# Fitting a Helical Minibinder to a DUF3562 Protein

An exposed hydrophobic patch bordered by charged side chains poses two chemical problems at once: a binder must cover the nonpolar surface without leaving nearby charges stripped of both water and partners. The target here, a DUF3562 domain-containing protein from Mycobacteriaceae, presents such a site to an 82-residue minibinder.

Target sequence: MIELSEQQIIDQLAQRLADAHVSVAPDRVAAVVHQEYSRFTGSPIRDFVPLFVERNARAELSRLGC

Starting binder: SGLRKEDLALATLLDKKIDASRSPELIREGDDVMDGYEALVDRESAADKTKSGKTVERKFADDMKAKKKAAKKVIKEISNDQ

Predicted complex (target, then binder):
């Protein structure tokens, strides 16, 4: 399997979260993920970024819906 | 960078263990560890770009080691609870 770029990894986790949170519109899920991702723009430690983006987005989506 | 790969694997495993746990106390312990990892990645790295990096790099490494130890402890506690 060819390695995914950081952006591709973020896109995949956004899709997983949209699939898991059917009560939240997919565009809203994408917006939440993008918002969380932007928090790490300046971070030199990139390996952890997708983990924390997904965790933080999951928490926010749970607050918004089911 | 091999150290970061191990830390990432532990943080990823901890996240999964928290998600599977039914214990509010262990969930809170796990969330505290994850919040610590995030704070190290988010805030200390950004501040480091504008200052002498040697002292901050050493403190960062020490803090990461402490989080690794805490993560292993919580993972074990959640696993024992299941």
């Amino acid at each position: 399997m060819i390695e995914l770029s950081e952006q591709q990894i973020i896109d995949q986790l956004a899709q997983r979260l949209a699939d898991a949170h059917v009560s939240v519109a997919p565009d809203r899920v994408a917006a939440v993920v993008h918002q969380e991702y932007s928090r790490f723009t300046g971070s030199p430690i990139r390996d952890f970024v997708p983990l924390f983006v997904e965790r933080n987005a999951r928490a926010e989506l749970s607050r918004l819906g089911c | 960078s091999g150290l970061r790969k191990e830390d990432l694997a532990l943080a990823t495993l901890l996240d999964k263990k928290i998600d599977a746990s039914r214990s509010p106390e262990l969930i809170r312990e796990g969330d505290d560890v994850m919040d610590g990892y995030e704070a190290l990645v988010d805030r200390e790295s950004a501040a480091d770009k504008t200052k002498s990096g040697k002292t901050v790099e050493r403190k960062f490494a020490d803090d990461m080691k402490a989080k690794k130890k805490a993560a292993k402890k919580v993972i074990k506690e959640i696993s024992n609870d299941q």

Target residues F48, L51 and F52 form the helical patch, with target R55, N56 and R58 nearby and a loop carrying target S43, P44, I45 and D47. Residues not labelled as the target's belong to the binder. All structures and binding effects are computed and would need confirming by experiment. Each variant is compared with the baseline, the best design so far, and its mutations are carried forward only where stated.

## 1. Y37->I + E44->M

Predicted affinity rises sharply with Y37->I + E44->M, and this variant becomes the baseline. In helix 2, Y37 lies against target F48 and F52, whereas the smaller isoleucine keeps only the first contact. Methionine grazes target I45, replacing a glutamate with no steady partner. Elsewhere, L3 gains target I45 and F48, D48 gains target P44, and V41 loses target I45. Less bulk and less charge may both suit this nonpolar surface, but their effects cannot be separated.

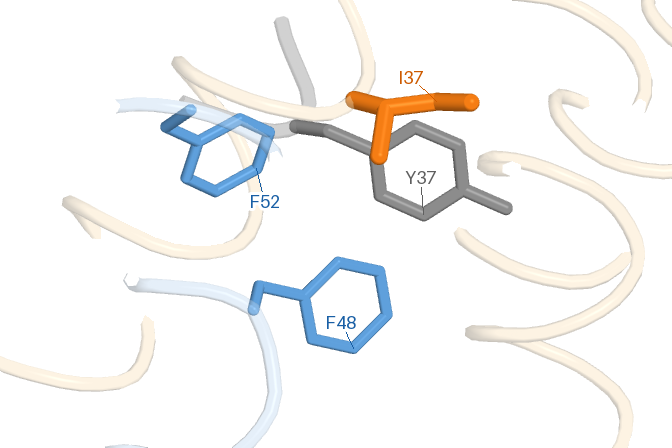
Y37->I beside target F48 and F52, with the old side chain gray, the new one orange and target residues blue. These views use one predicted model apiece and draw its polar contacts as dashes; the text goes by what most predictions agree on, which may be fewer bonds.

## 2. D7->Y

The helix 1 mutation D7->Y is predicted to be strongly deleterious. Tyrosine, like aspartate, only brushes target F48. Although R4, I37 and S45 gain contacts, L3 leaves target I45 and F48, and L8 leaves target L51. The ring may disturb neighbouring packing while adding little of its own.

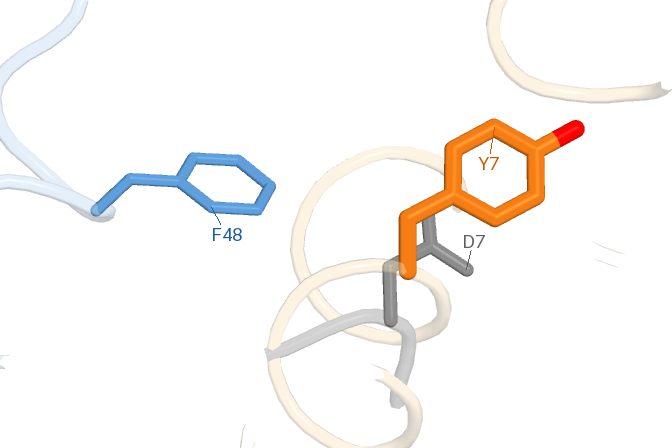
D7->Y beside target F48.

## 3. T12->W + D48->Y

Predicted binding is greatly reduced by T12->W + D48->Y. In the baseline, T12 of helix 1 skims target L51, and D48 of helix 2 rests on target P44. The variant cannot be placed reliably on the target, so crowding by either large ring is only a possibility.

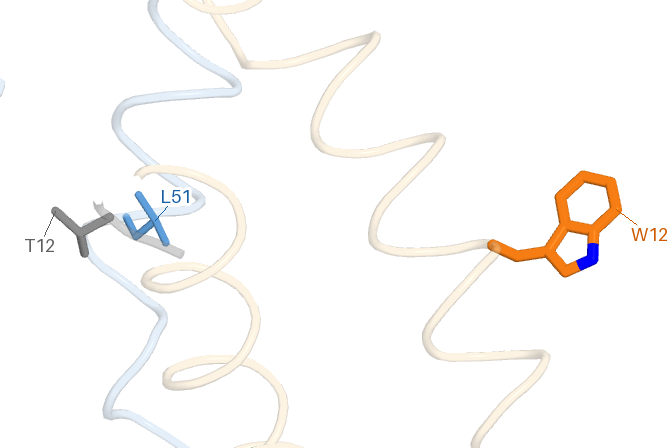
T12->W overlaid on the baseline pose near target L51.

## 4. S45->A + K49->F

Together, S45->A + K49->F are predicted to be neutral. Alanine gives up serine's hydrogen bond to target S43, keeps target P44 and adds target I45. Farther along helix 2, phenylalanine loses lysine's contact with target P44, which D48 also leaves. The new nonpolar contact may offset these losses.

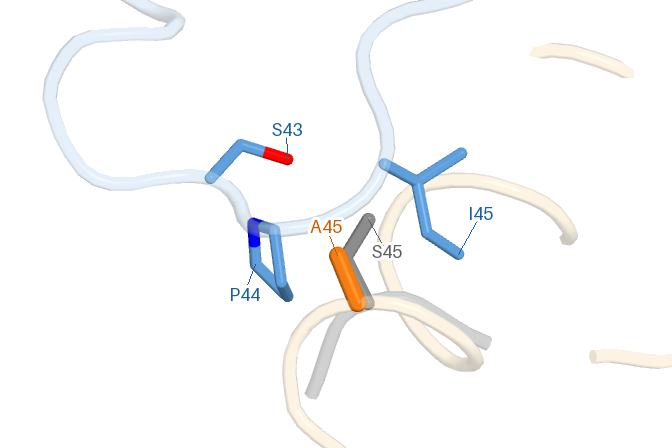
S45->A with target S43, P44 and I45.

## 5. D35->F + D48->Y

D35->F + D48->Y is predicted to destabilize the complex severely, and no dependable bound arrangement emerges. In helix 2, D35 forms a salt bridge with target R55, which phenylalanine cannot reproduce. That loss is a plausible cause, but D48->Y, beside target P44, also occurs in variant 3 and could account for both results.

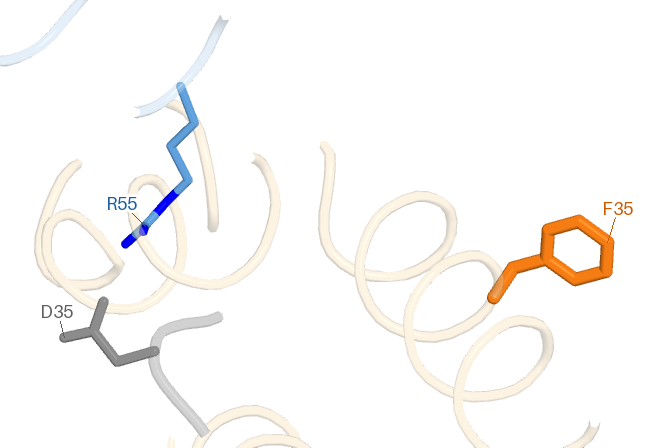
D35->F overlaid on the baseline pose near target R55.

## 6. E38->Q

Predicted affinity falls with E38->Q. This helix 2 glutamate lies against target F52, pairs with target R55 and hydrogen-bonds to target N56. Glutamine retains only the contact with the ring. Because the two side chains are nearly the same size, the lost polar interactions are the likely explanation.

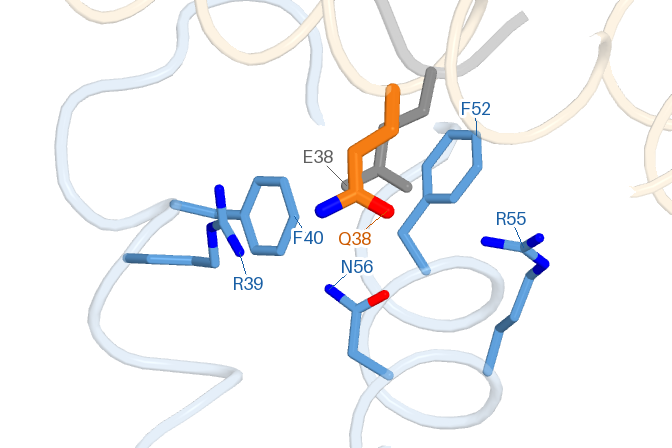
E38->Q among target R39, F40, F52, R55 and N56.

## 7. K49->F

On its own, K49->F leaves predicted binding unchanged. Lysine touches target P44, while phenylalanine finds no steady partner, and V41 regains target I45. Taken with variant 4, this suggests that the lysine contact contributes little.

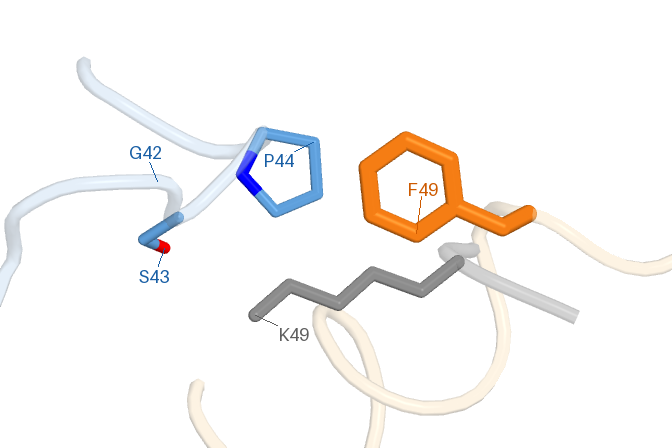
K49->F near target G42, S43 and P44.

## 8. D19->V

D19->V is predicted to be beneficial and joins the baseline. Both side chains reach from helix 1 to target R58, but the aspartate forms no salt bridge there. Valine may better suit the hydrocarbon portion of that arginine. Meanwhile, V41 gains target I45 and E38 loses its salt bridge to target R55, so the effect need not be purely local.

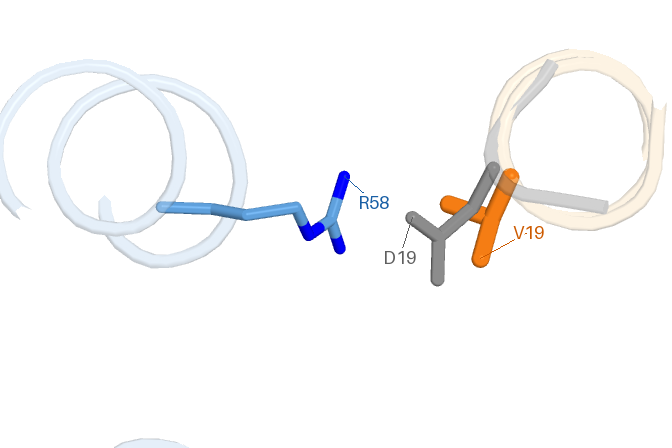
D19->V beside target R58.

## 9. M34->R + I37->Y

With M34->R + I37->Y, predicted affinity falls steeply, and the binder has no reliable placement. In helix 2 of the baseline, M34 lies across target L51 and R55, while I37 lightly touches target F48 and F52. Arginine could be repelled by target R55, and tyrosine restores the bulk removed in variant 1. Either may contribute.

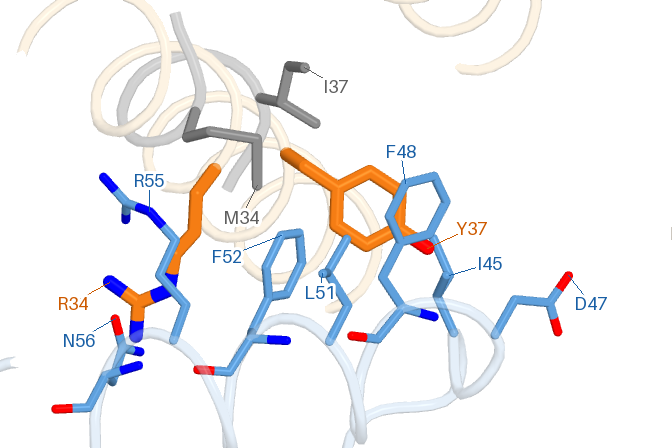
M34->R + I37->Y overlaid on the baseline pose with target I45, D47, F48, L51, F52, R55 and N56.

## 10. D48->S

The single mutation D48->S is predicted to be highly deleterious. Aspartate rests against target P44, and the serine variant yields no trustworthy bound structure for comparison. That modest contact does not explain so large an effect.

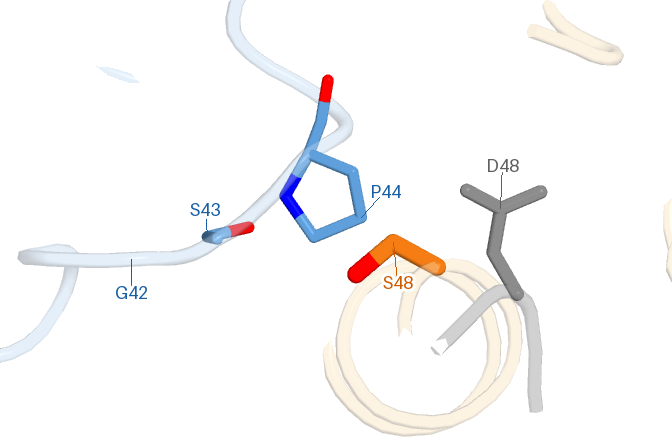
D48->S overlaid on the baseline pose near target G42, S43 and P44.

## 11. L3->Q + M34->Y

Predicted binding is much reduced with L3->Q + M34->Y. Position 3 in helix 1 has no steady contact in either this baseline or the variant. Tyrosine keeps methionine's partners, target L51 and R55, and adds target F52. However, the binder shifts, D31 loses a backbone hydrogen bond to target R55, and V41 leaves target I45. A rigid ring may fit poorly where flexible methionine can adapt.

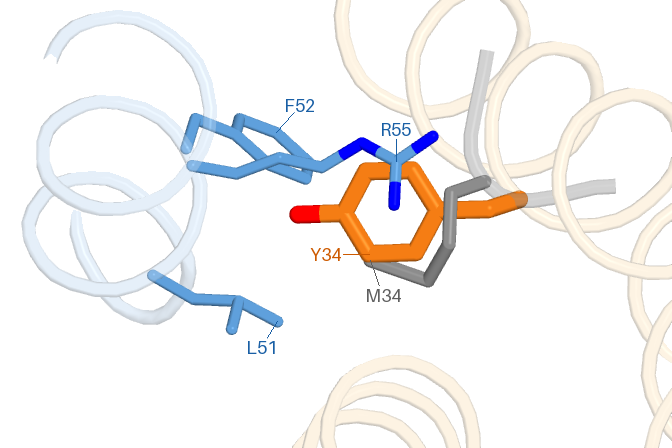
M34->Y with target L51, F52 and R55.

## 12. L8->V + E38->D

L8->V + E38->D is predicted to destabilize the complex greatly, leaving its geometry uncertain. In the baseline, L8 of helix 1 meets target D47, F48 and L51, and E38 reaches target F52 and N56. Each mutation preserves chemical character but shortens the side chain, so lost reach at either position is a reasonable inference.

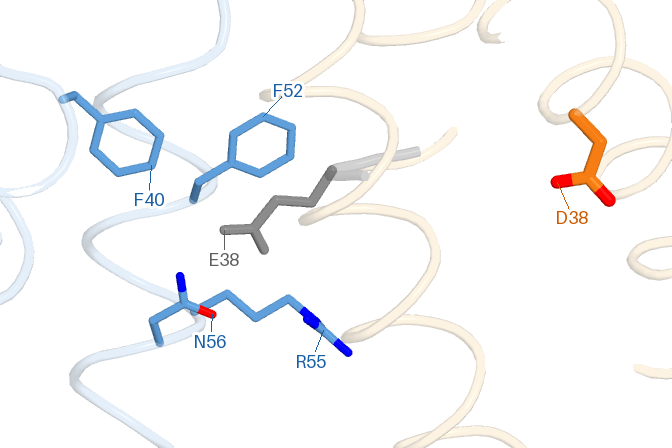
E38->D overlaid on the baseline pose with target F40, F52, R55 and N56.

## 13. V19->M

Predicted affinity holds steady with V19->M. Methionine lies against target R58 as valine does, and S1 picks up target I45. Position 19 appears to accept nonpolar side chains of quite different shapes.

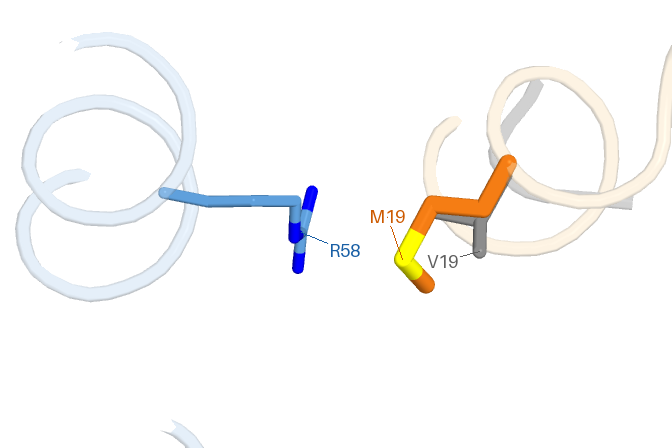
V19->M beside target R58.

## 14. M34->Q + E38->Q

The pair M34->Q + E38->Q is predicted to be strongly deleterious. Q34 keeps target R55 but loses target L51, as might be expected when an amide replaces a nonpolar thioether. Q38 keeps target F52 but loses the hydrogen bond to target N56. Since E38->Q is unfavourable alone on an earlier baseline, position 34 cannot be assigned the whole effect.

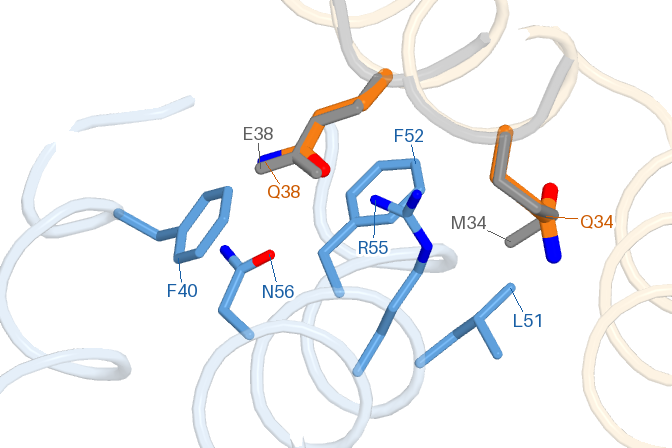
M34->Q + E38->Q among target F40, L51, F52, R55 and N56.

## 15. A11->I

A11->I reduces predicted binding. Alanine in helix 1 only grazes target F48 and L51, whereas isoleucine packs against both. I37 also gains target F48, but L8 and V41 lose it. The larger side chain seems to make its contacts at the expense of existing ones.

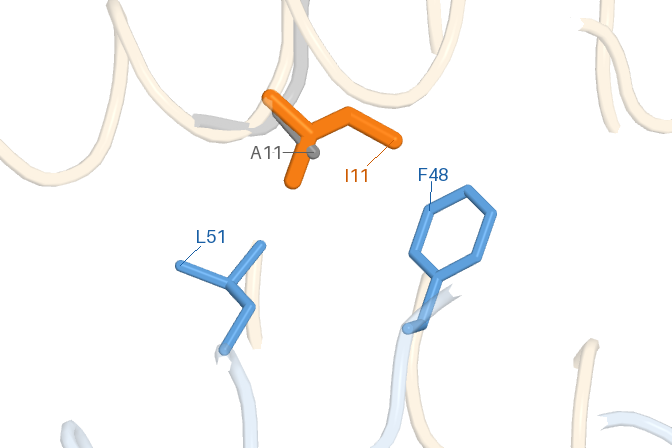
A11->I beside target F48 and L51.

## 16. D15->E + E38->H

Predicted binding is essentially unchanged by D15->E + E38->H. In helix 1, E15 preserves aspartate's contact with target L51 and salt bridge to target R58, and also pairs with target R55. Histidine keeps target F52 and adds target F40, but lacks the hydrogen bond to target N56. A gain at one position may mask a loss at the other.

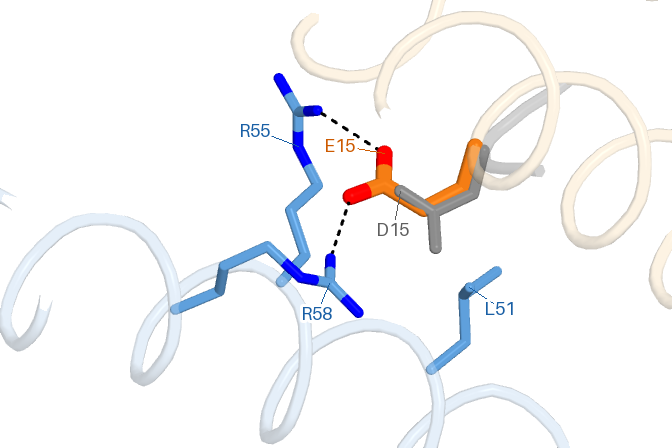
D15->E with target L51, R55 and R58.

## 17. D31->E + S45->L

Predicted affinity falls sharply with the helix 2 mutations D31->E + S45->L. E31 retains both the salt bridge and the backbone hydrogen bond to target R55, with which E38 also pairs again. Leucine keeps target P44 and trades the hydrogen bond to target S43 for contact with target I45, while D48 leaves target P44. Similar loop changes are tolerated in variant 4, so contacts alone do not explain the result. Added size at either position may matter.

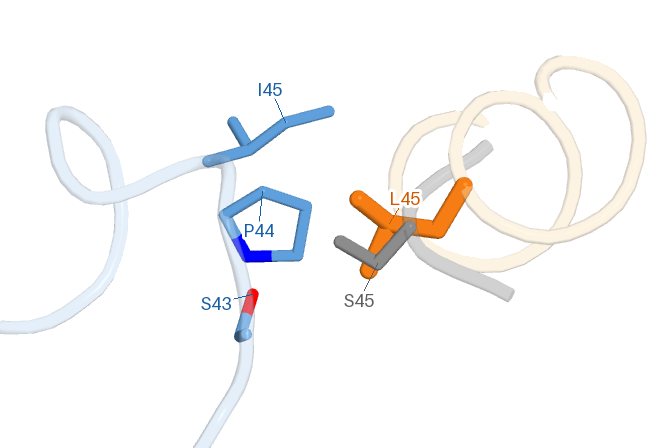
S45->L with target S43, P44 and I45.

## 18. D7->L + D48->A

D7->L + D48->A is predicted to stabilize the complex and becomes the baseline. Leucine settles against target F48, which aspartate hardly reaches, and alanine maintains contact with target P44. R4 gains target F48 and a salt bridge to target D47, although V41 and S45 lose their loop contacts. Leucine may fit where tyrosine is too bulky, but neither mutation is tested alone. The contacts do not reveal why position 48 tolerates alanine here but not serine earlier.

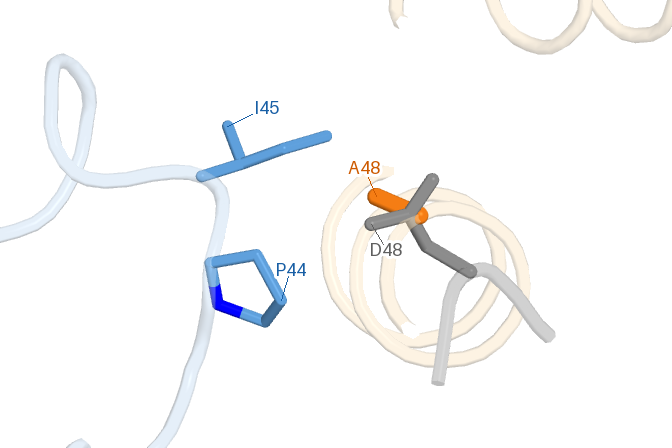
D48->A near target P44 and I45.

## 19. R4->K + E38->V

R4->K + E38->V is predicted to be neutral. In helix 1, lysine reproduces arginine's contacts with target D47 and F48, including the salt bridge. Valine stays against target F52 without bonding to target N56, and S45 recovers its hydrogen bond to target S43. Glutamate at position 38 therefore seems dispensable in this setting.

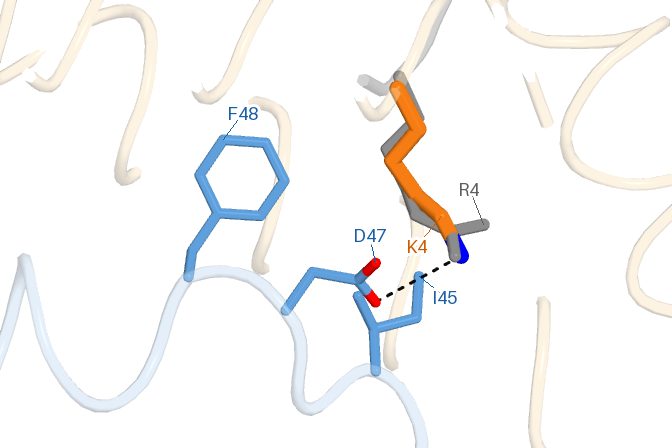
R4->K with target I45, D47 and F48.

## What the target asks of a binder

The best design overall is variant 18, which carries D7->L + D19->V + Y37->I + E44->M + D48->A. Its predicted binding is greatly improved over the start, and its interface is modelled with confidence.

Final binder: SGLRKELLALATLLDKKIVASRSPELIREGDDVMDGIEALVDRMSAAAKTKSGKTVERKFADDMKAKKKAAKKVIKEISNDQ

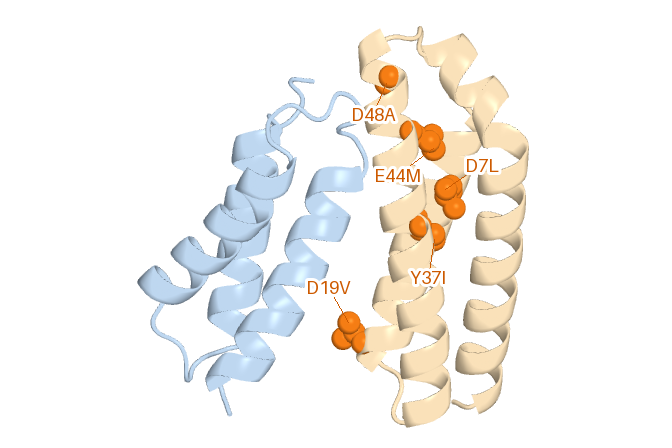
The final complex, with the target pale blue, the binder pale orange and side chains that differ from the start as orange spheres.

The predictions favor aliphatic side chains of moderate size over target F48, L51 and F52, supplied by L7, L8, M34, I37 and V41, with a small residue at position 11. Complementary charges surround this core: R4 pairs with target D47, D15 with target R58, and D31 and D35 with target R55. Lysine at position 4 and glutamate at position 15 preserve those pairings. Position 19 favors valine or methionine over aspartate, despite facing an arginine. At the loop, M44 covers target I45 and A48 meets target P44, while K49 appears replaceable. E38 contacts target F52 and N56, and its tolerance of substitution seems to depend on the replacement and its surroundings.

The predictions disfavor tyrosine at position 7, isoleucine at 11, glutamine at 38 and serine at 48. Paired mutations warn, less directly, against aromatic rings at positions 12, 35, 37 and 48, against replacing M34, and against shortening L8. On this surface, a new contact is best judged together with whatever it displaces.